A binder for this site on the capsid protein faced a mixed chemical problem. Small and medium hydrophobic side chains lay along a helix, interspersed with acidic ones and flanked by loops rich in carboxylates. Covering nonpolar surface is generally favorable, but taking water away from a charge is costly, and here the two kinds of surface sat side by side.

The target sequence was: MYDPDTFIPYVWQHMPPEIQRPEAVTVDGRGGVTLDTYRRLATYAFAQAEQHLNVRFGLSLPDTVEDGSTLQFALSQLVAAYVLRRFSAYQALVKDMFANAYATLDEWAKQTLLEADMIAAPAFVEEEFDARFPEL

The starting binder was a nanobody (VHH) with this sequence: DVQLVESGGGLVQPGGSLRLSCAASGDIKNLLDAGWYRQAPGKQRELVATINILGSTEYADSVKGRFTISRDNAKNTVYLQMNSLRPEDTAVYYCNAVILGSRGRLGDYWGQGTLVTVSS

Modelled complex:
């Protein structure tokens, strides 16, 4: 699974500005979460994302995630939601972050499967897409 | 890198059955779309059957009701059960798969083919 520490810059793009990065936090709840707590929450978030993709799409996460990708955005926002959920003042924002993170994860999956389906039809090179994925 | 290896081809009488297998090995995170194609001598390669990661299938009209594509994701293997074989089914059968590798990149792969001959 992914190294949580490499995600910190991307996770914090989703965070309210007053929430400190975990490297600067020595005790959970004093403006953020400790690095140990962050790592546990991120690891849990990645496992939840993979379970979601597996159940809905049969997909497993790749071992690496491209910088700037839809997948990086979705995973980073999901981690951010789990971190921010520990702070009661952000309940409405957290709900929206979970919803958007899962919607973005679904979009990555649908685009991946659609692209694969387009490649798998070598006798067809055309504008019309295969009907095998009508909901995608 | 990924390899697809077909097996199960051979000589069979009209009305007979064969089961083709296509085993994928190498850098495979997800076996996505897979299919069987065939090429008879002097003809263009044509689609026979496809199957996606969710198990949805499509068939060429010429094989519907006689051929069944299936997959075993645990073994990274795709199958083609061919029943009620006819002389016009004689061809080299090729496995194709679109695979998501460990780095999140899609690749399109082909096997070397297996010969199916339907003859009295």
């Amino acid at each position: 699974m992914y190294d949580p520490d490499t995600f910190i810059p991307y996770v914090w793009q989703h965070m309210p500005p007053e929430i400190q990065r975990p490297e600067a936090v020595t005790v959970d709840g004093r403006g953020g979460v400790t690095l140990d707590t962050y790592r546990r929450l991120a690891t849990y978030a990645f496992a939840q994302a993979e379970q979601h993709l597996n159940v809905r799409f049969g997909l497993s996460l790749p071992d690496t995630v491209e910088d700037g990708s839809t997948l990086q955005f979705a995973l980073s926002q999901l981690v951010a939601a789990y971190v921010l959920r520990r702070f009661s003042a952000y309940q409405a924002l957290v709900k929206d972050m979970f919803a958007n993170a899962y919607a973005t994860l679904d979009e990555w999956a649908k685009q991946t499967l659609l692209e694969a389906d387009m490649i798998a039809a070598p006798a067809f090179v055309e504008e019309e897409f295969d009907a095998r994925f009508p909901e995608l | 890198d990924v390899q697809l290896v077909e097996s199960g081809g051979g000589l069979v009488q009209p009305g007979g059955s064969l089961r083709l297998s296509c085993a994928a090995s190498g850098d495979i995170k997800n076996l996505l779309d897979a299919g069987w194609y065939r090429q008879a001598p002097g003809k263009q390669r044509e689609l026979v059957a496809t199957i996606n990661i969710l198990g949805s299938t499509e068939y060429a009209d010429s094989v519907k009701g006689r051929f069944t594509i299936s997959r075993d994701n645990a073994k990274n293997t795709v199958y083609l059960q061919m029943n009620s074989l006819r002389p016009e089914d004689t061809a080299v059968y090729y496995c194709n798969a679109v695979i998501l590798g460990s780095r999140g990149r899609l690749g399109d792969y082909w096997g070397q083919g297996t010969l199916v001959t339907v003859s009295s």

Residues are numbered sequentially along each chain, not by an antibody scheme. All structures and binding effects described here were computed, and none is an experimental finding. Each candidate was made from the current lead, the best design up to that point, and compared with it.

The first candidate tried D108N in the binder's CDR3, where Asp108 rested against the target's Ile119. Predicted binding dropped sharply. Asn108 could not be placed reliably, so the contacts did not explain why removing the charge cost so much.

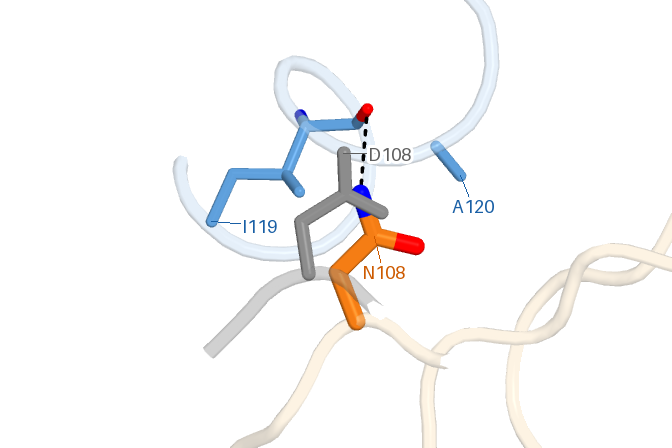
D108N is shown beside target Ile119 and Ala120, with the old side chain in gray, the new one in orange and target residues in blue. Each close-up shows one of several predicted models, with close polar atoms joined by dashes; a bond that most other predictions lack is treated as absent in the text.

Val98, also in CDR3, sat against Ala116, Ile119 and Ala120 of the target. If the binder took on V98I, its engagement was expected to be greatly impaired. No dependable pose emerged, though the extra methyl group may have been hard to accommodate in this version of the interface.

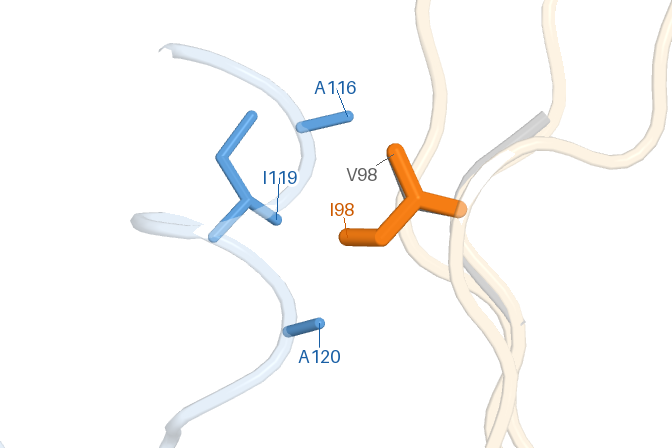
V98I is laid onto the earlier design's pose, near target Ala116, Ile119 and Ala120.

E58D shortened a CDR2 glutamate that had no consistent contact with the target. The variant was expected to bind more weakly than the current lead. Its placement was uncertain and the contacts offered no explanation, so the starting design stayed in front.

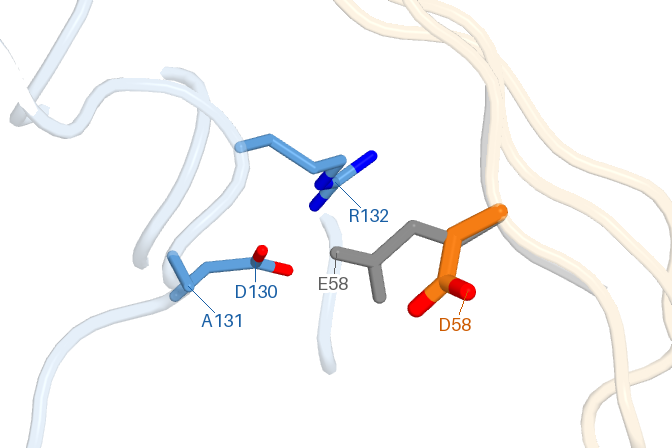
E58D is overlaid on the earlier pose, with target Asp130, Ala131 and Arg132.

In CDR1, Asp33 touched the target's Ala116, Asp117 and Ala120, hydrogen bonding to the backbone of Asp117 while lying close to its negative charge. After D33I, the binder was predicted to bind far more tightly, and this candidate became the current lead. The pose shifted, with Ile33 settling against Ala116 and Asp117. Relief of charge repulsion, together with better nonpolar cover of the helix, probably outweighed the lost hydrogen bond.

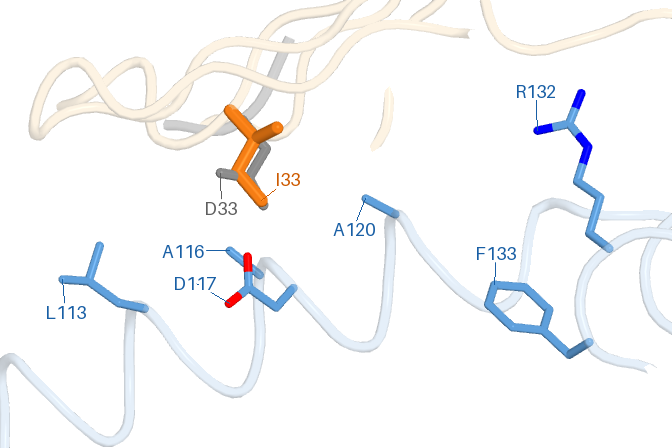
D33I is shown among target Leu113, Ala116, Asp117, Ala120, Arg132 and Phe133.

I33G removed that side chain from its place against target Ala116 and Asp117. For modelled binding, the substitution was strongly detrimental, and the pose became uncertain. Glycine also lacks a charge, so neutrality alone was apparently insufficient: the bulk of isoleucine, or its restraint on the backbone, seemed to matter too.

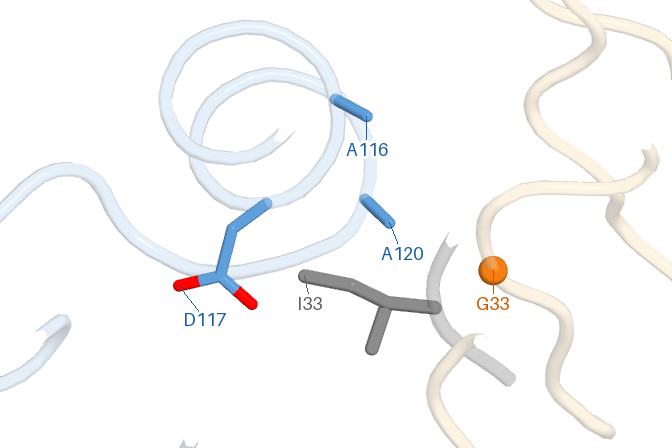
I33G is shown with target Ala116, Asp117 and Ala120.

The next candidate tried I53L in CDR2 and L100V in CDR3. Ile53 had touched the target's Gly58, and Leu100 its Trp108 and Thr112. Computed binding fell steeply, with no trustworthy pose to inspect. Valine may have been too short to reach the tryptophan, or leucine's different branching may have fitted poorly, but the effects could not be separated.

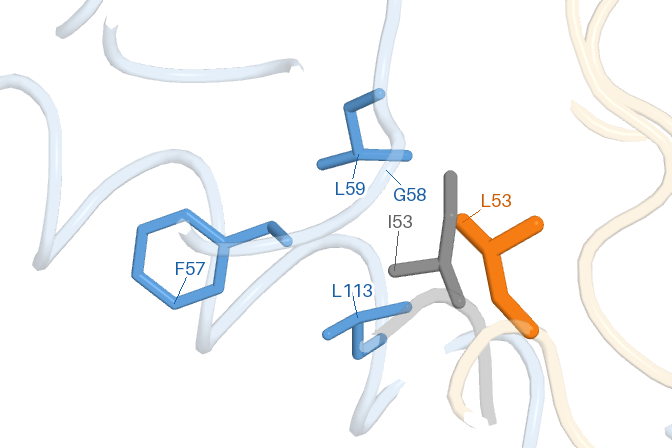
I53L is shown near target Phe57, Gly58, Leu59 and Leu113.

Binder Leu32 lay against target Ala116, and Asp108 still lay against Ile119. If the binder took on L32I and D108N together, its engagement was predicted to be enhanced, and both joined D33I in the current lead. Ile32 reached Leu113 as well as Ala116, and Asn108 hydrogen bonded to the backbone of Ile119. The binder's Tyr37 and Trp110 gained contact with target Ala121, while its Leu106 left Ile119. An amide can donate a hydrogen bond where a carboxylate cannot, which may have helped. Yet D108N alone had fared badly in the starting design, so any benefit from it presumably depended on the other substitutions.

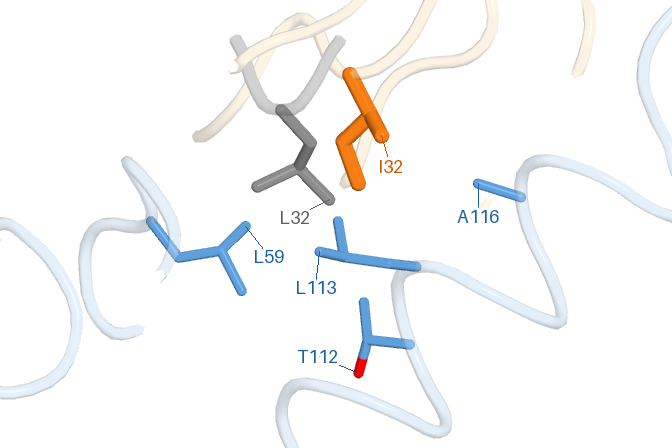
L32I is shown with target Leu59, Thr112, Leu113 and Ala116.

V98I then came up in this new background, where Val98 still met target Ala116, Ile119 and Ala120. The variant was expected to bind about as tightly as the current lead, and was not kept. Ile98 held the same partners. Binder Leu106 and Asn108 came to rest on Ile119, but Asn108 lost its hydrogen bond and Ile53 lost contact with target Leu59. These changes may have cancelled out, in an interface apparently more tolerant of isoleucine than the original.

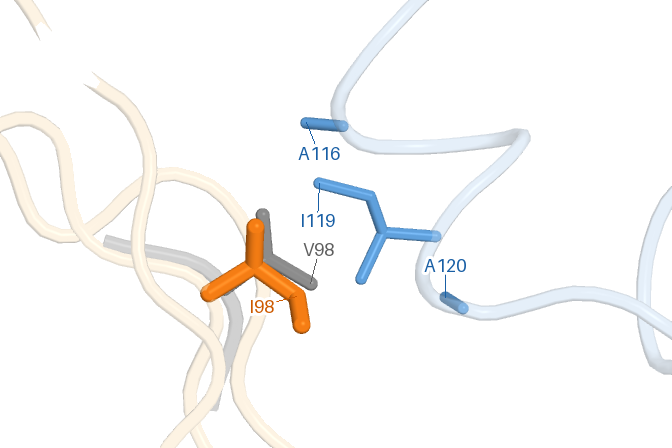
V98I is shown against target Ala116, Ile119 and Ala120.

In CDR3, Ser102 touched target Asp63 and formed backbone-to-backbone hydrogen bonds with Asp63 and Thr64, while Asn108 bonded to the Ile119 backbone. After S102D and N108S, the binder was predicted to bind more loosely. Asp102 kept the backbone pairing but put a negative charge beside Asp63, and Ser108 only grazed Ile119. Repulsion, the missing hydrogen bond or both could have been responsible.

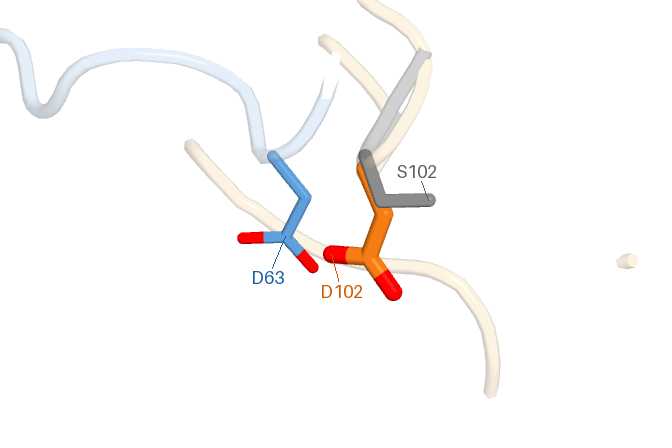
S102D is shown beside target Asp63.

L54E replaced a CDR2 leucine that leaned on the target's Phe57. For predicted binding, it was highly detrimental. The complex had no reliable pose, but a carboxylate would plausibly be a poor replacement for a hydrocarbon next to an aromatic ring, especially on an acidic target.

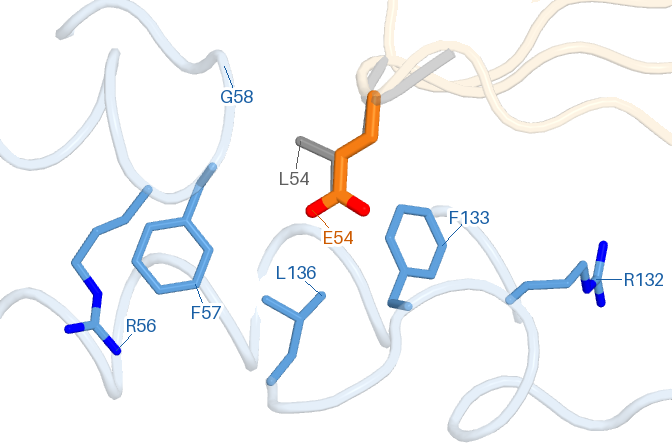
L54E is laid onto the earlier pose, with target residues including Arg56, Phe57 and Gly58.

Another candidate tried I33D and N108D, restoring the original aspartates where Ile33 met target Ala116 and Asp117 and Asn108 bonded to Ile119. Binding dropped heavily in the model. Asp33 again sat near the like charge of Asp117, and Asp108 scarcely reached Ile119. Binder Ile53 gained target Leu113, while Leu100 lost Trp108. The result fitted the idea of repulsion at position 33, although either reversal could have contributed.

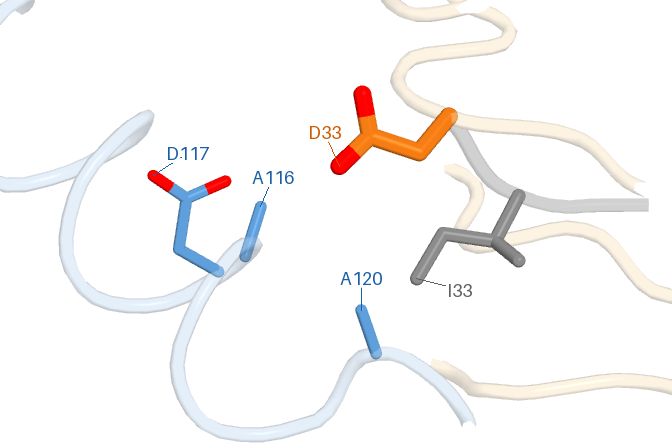
I33D is shown with target Ala116, Asp117 and Ala120.

Binder Ser102 paired with the backbone of target Asp63 and Thr64, and nearby Gly104 just brushed Pro62. With S102I and G104Q, engagement was expected to be severely impaired. Gln104 made fuller contact with Pro62, but Ile102 lost the hydrogen bond to Thr64, and Leu100 came away from target Thr112. Adding a branched residue and removing a flexible glycine may have distorted CDR3, though neither was tested alone.

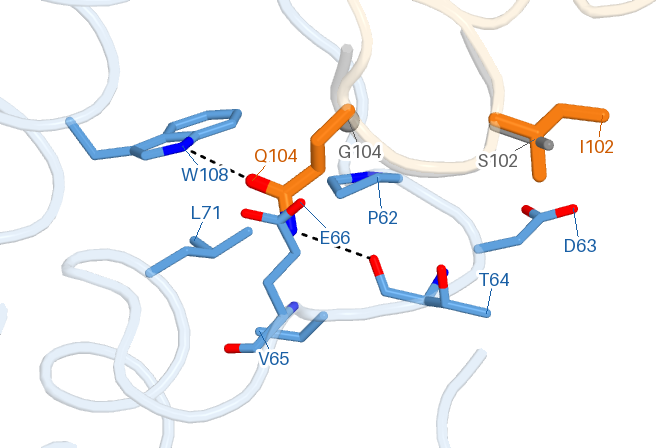
S102I and G104Q are shown with target residues including Pro62, Asp63, Thr64 and Trp108.

I33L and L106F changed the isoleucine on target Ala116 and Asp117 and the CDR3 leucine on Glu115 and Ala116. This variant was expected to bind much more weakly than the current lead. Phe106 spread onto Thr112 and Ile119, whereas Leu33 left the helix for Arg132, and CDR2 picked up target Pro134 and Glu135. Meanwhile, binder Leu100 lost Trp108 and Thr112, and Ser102 lost its bond to Thr64. The new contacts apparently came at the expense of more useful ones.

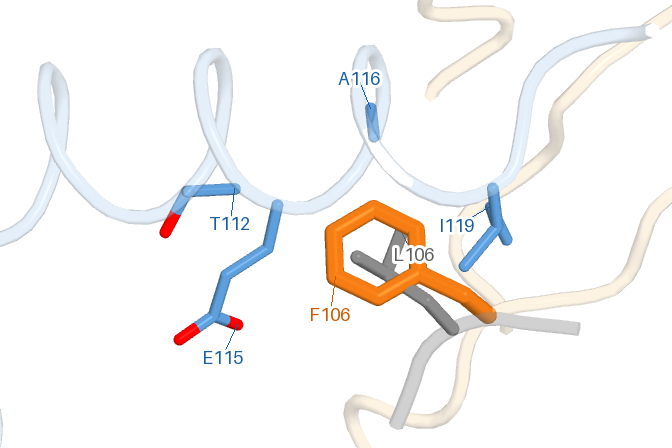
L106F is shown against target Thr112, Glu115, Ala116 and Ile119.

Asn52 in CDR2 had no lasting contact with the target. After N52R, the binder was predicted to bind tighter, and the substitution entered the current lead. Arg52 formed a salt bridge with target Asp117. In the framework, Gln39 hydrogen bonded to the backbone of target Glu127, and both Gln39 and Pro41 met Phe129. The long, positive side chain probably helped by pairing with an acid that asparagine had left unused.

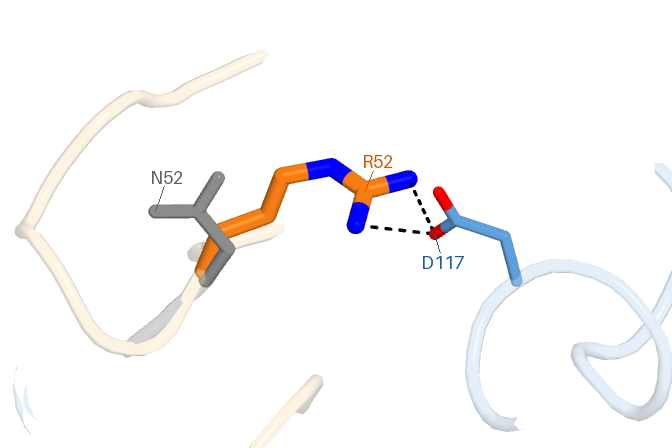
N52R is shown with target Asp117, with the old binder laid onto the new pose.

S102R replaced the serine paired with the backbone of target Asp63 and Thr64. For computed binding, it was essentially neutral, and the current lead stood. Arg102 kept the pairing and added a salt bridge to Asp63, while binder Lys29 gained contact with target Ser60. The cost of desolvating and ordering the arginine may have offset the attraction.

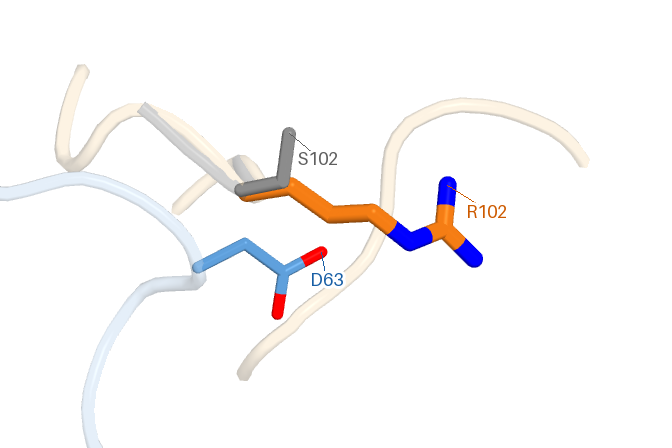
S102R is shown beside target Asp63.

A further candidate tried S102F at the same serine next to target Asp63 and Thr64. Predicted binding held about steady, and serine was retained. Phe102 preserved the backbone bonds and the contact with Asp63, and Lys29 again reached Ser60. That such different side chains performed alike suggested that this position worked mainly through its backbone.

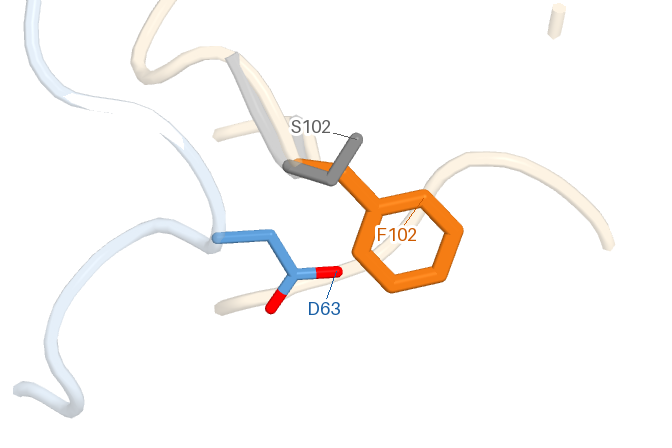
S102F is shown beside target Asp63.

Binder Val98 still spanned target Ala116, Ile119 and Ala120. If the binder took on V98A, its engagement was predicted to be impaired, so valine stayed. Ala98 no longer reached Ala120, and the framework's Pro41, Thr90 and Leu115 all lost target Leu136. Alanine probably underfilled this spot, although the link to those more distant losses was unclear.

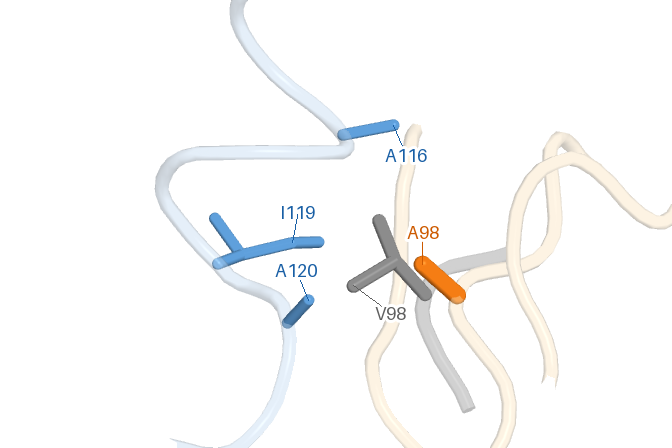
V98A is shown with target Ala116, Ile119 and Ala120.

The best design overall carried L32I, D33I, N52R and D108N. It had a confidently modelled interface and was predicted to bind far better than the starting nanobody.

Its sequence was: DVQLVESGGGLVQPGGSLRLSCAASGDIKNLIIAGWYRQAPGKQRELVATIRILGSTEYADSVKGRFTISRDNAKNTVYLQMNSLRPEDTAVYYCNAVILGSRGRLGNYWGQGTLVTVSS

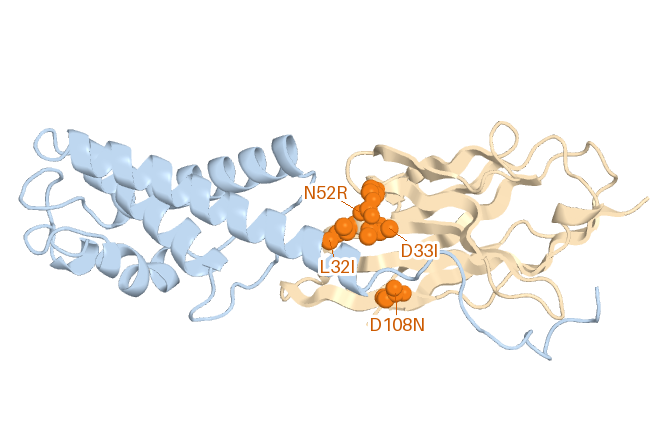
The whole final complex is shown with the target in pale blue, the binder in pale orange and the side chains that differ from the start as orange spheres.

For this target, the predictions favored well-fitted aliphatic side chains along the helix: binder Ile32, Ile33, Val98 and Leu106 around target Ala116, and Leu100 against Trp108 and Thr112. Beside them, binder Ile53 and Leu54 covered the target's Phe57 to Leu59. The favored polar residues had specific partners, with Arg52 meeting Asp117 and, in the company of Ile32 and Ile33, Asn108 meeting the Ile119 backbone. Position 102 accepted serine, arginine or phenylalanine, each preserving the backbone pairing with Asp63 and Thr64. Framework residues also held the target's long loop from Ala121 to Leu136, though they were never varied.

The predictions argued against acidic side chains at binder positions 33 and 54, and possibly 102, and against shrinking Ile33 or Val98. Paired substitutions that pulled CDR3 away from target Trp108, Thr112 or Thr64 also fared poorly, even when they added contacts elsewhere. The preferred binder covered the nonpolar surface snugly, kept its backbone hydrogen bonds and offered Asp117 a positive charge.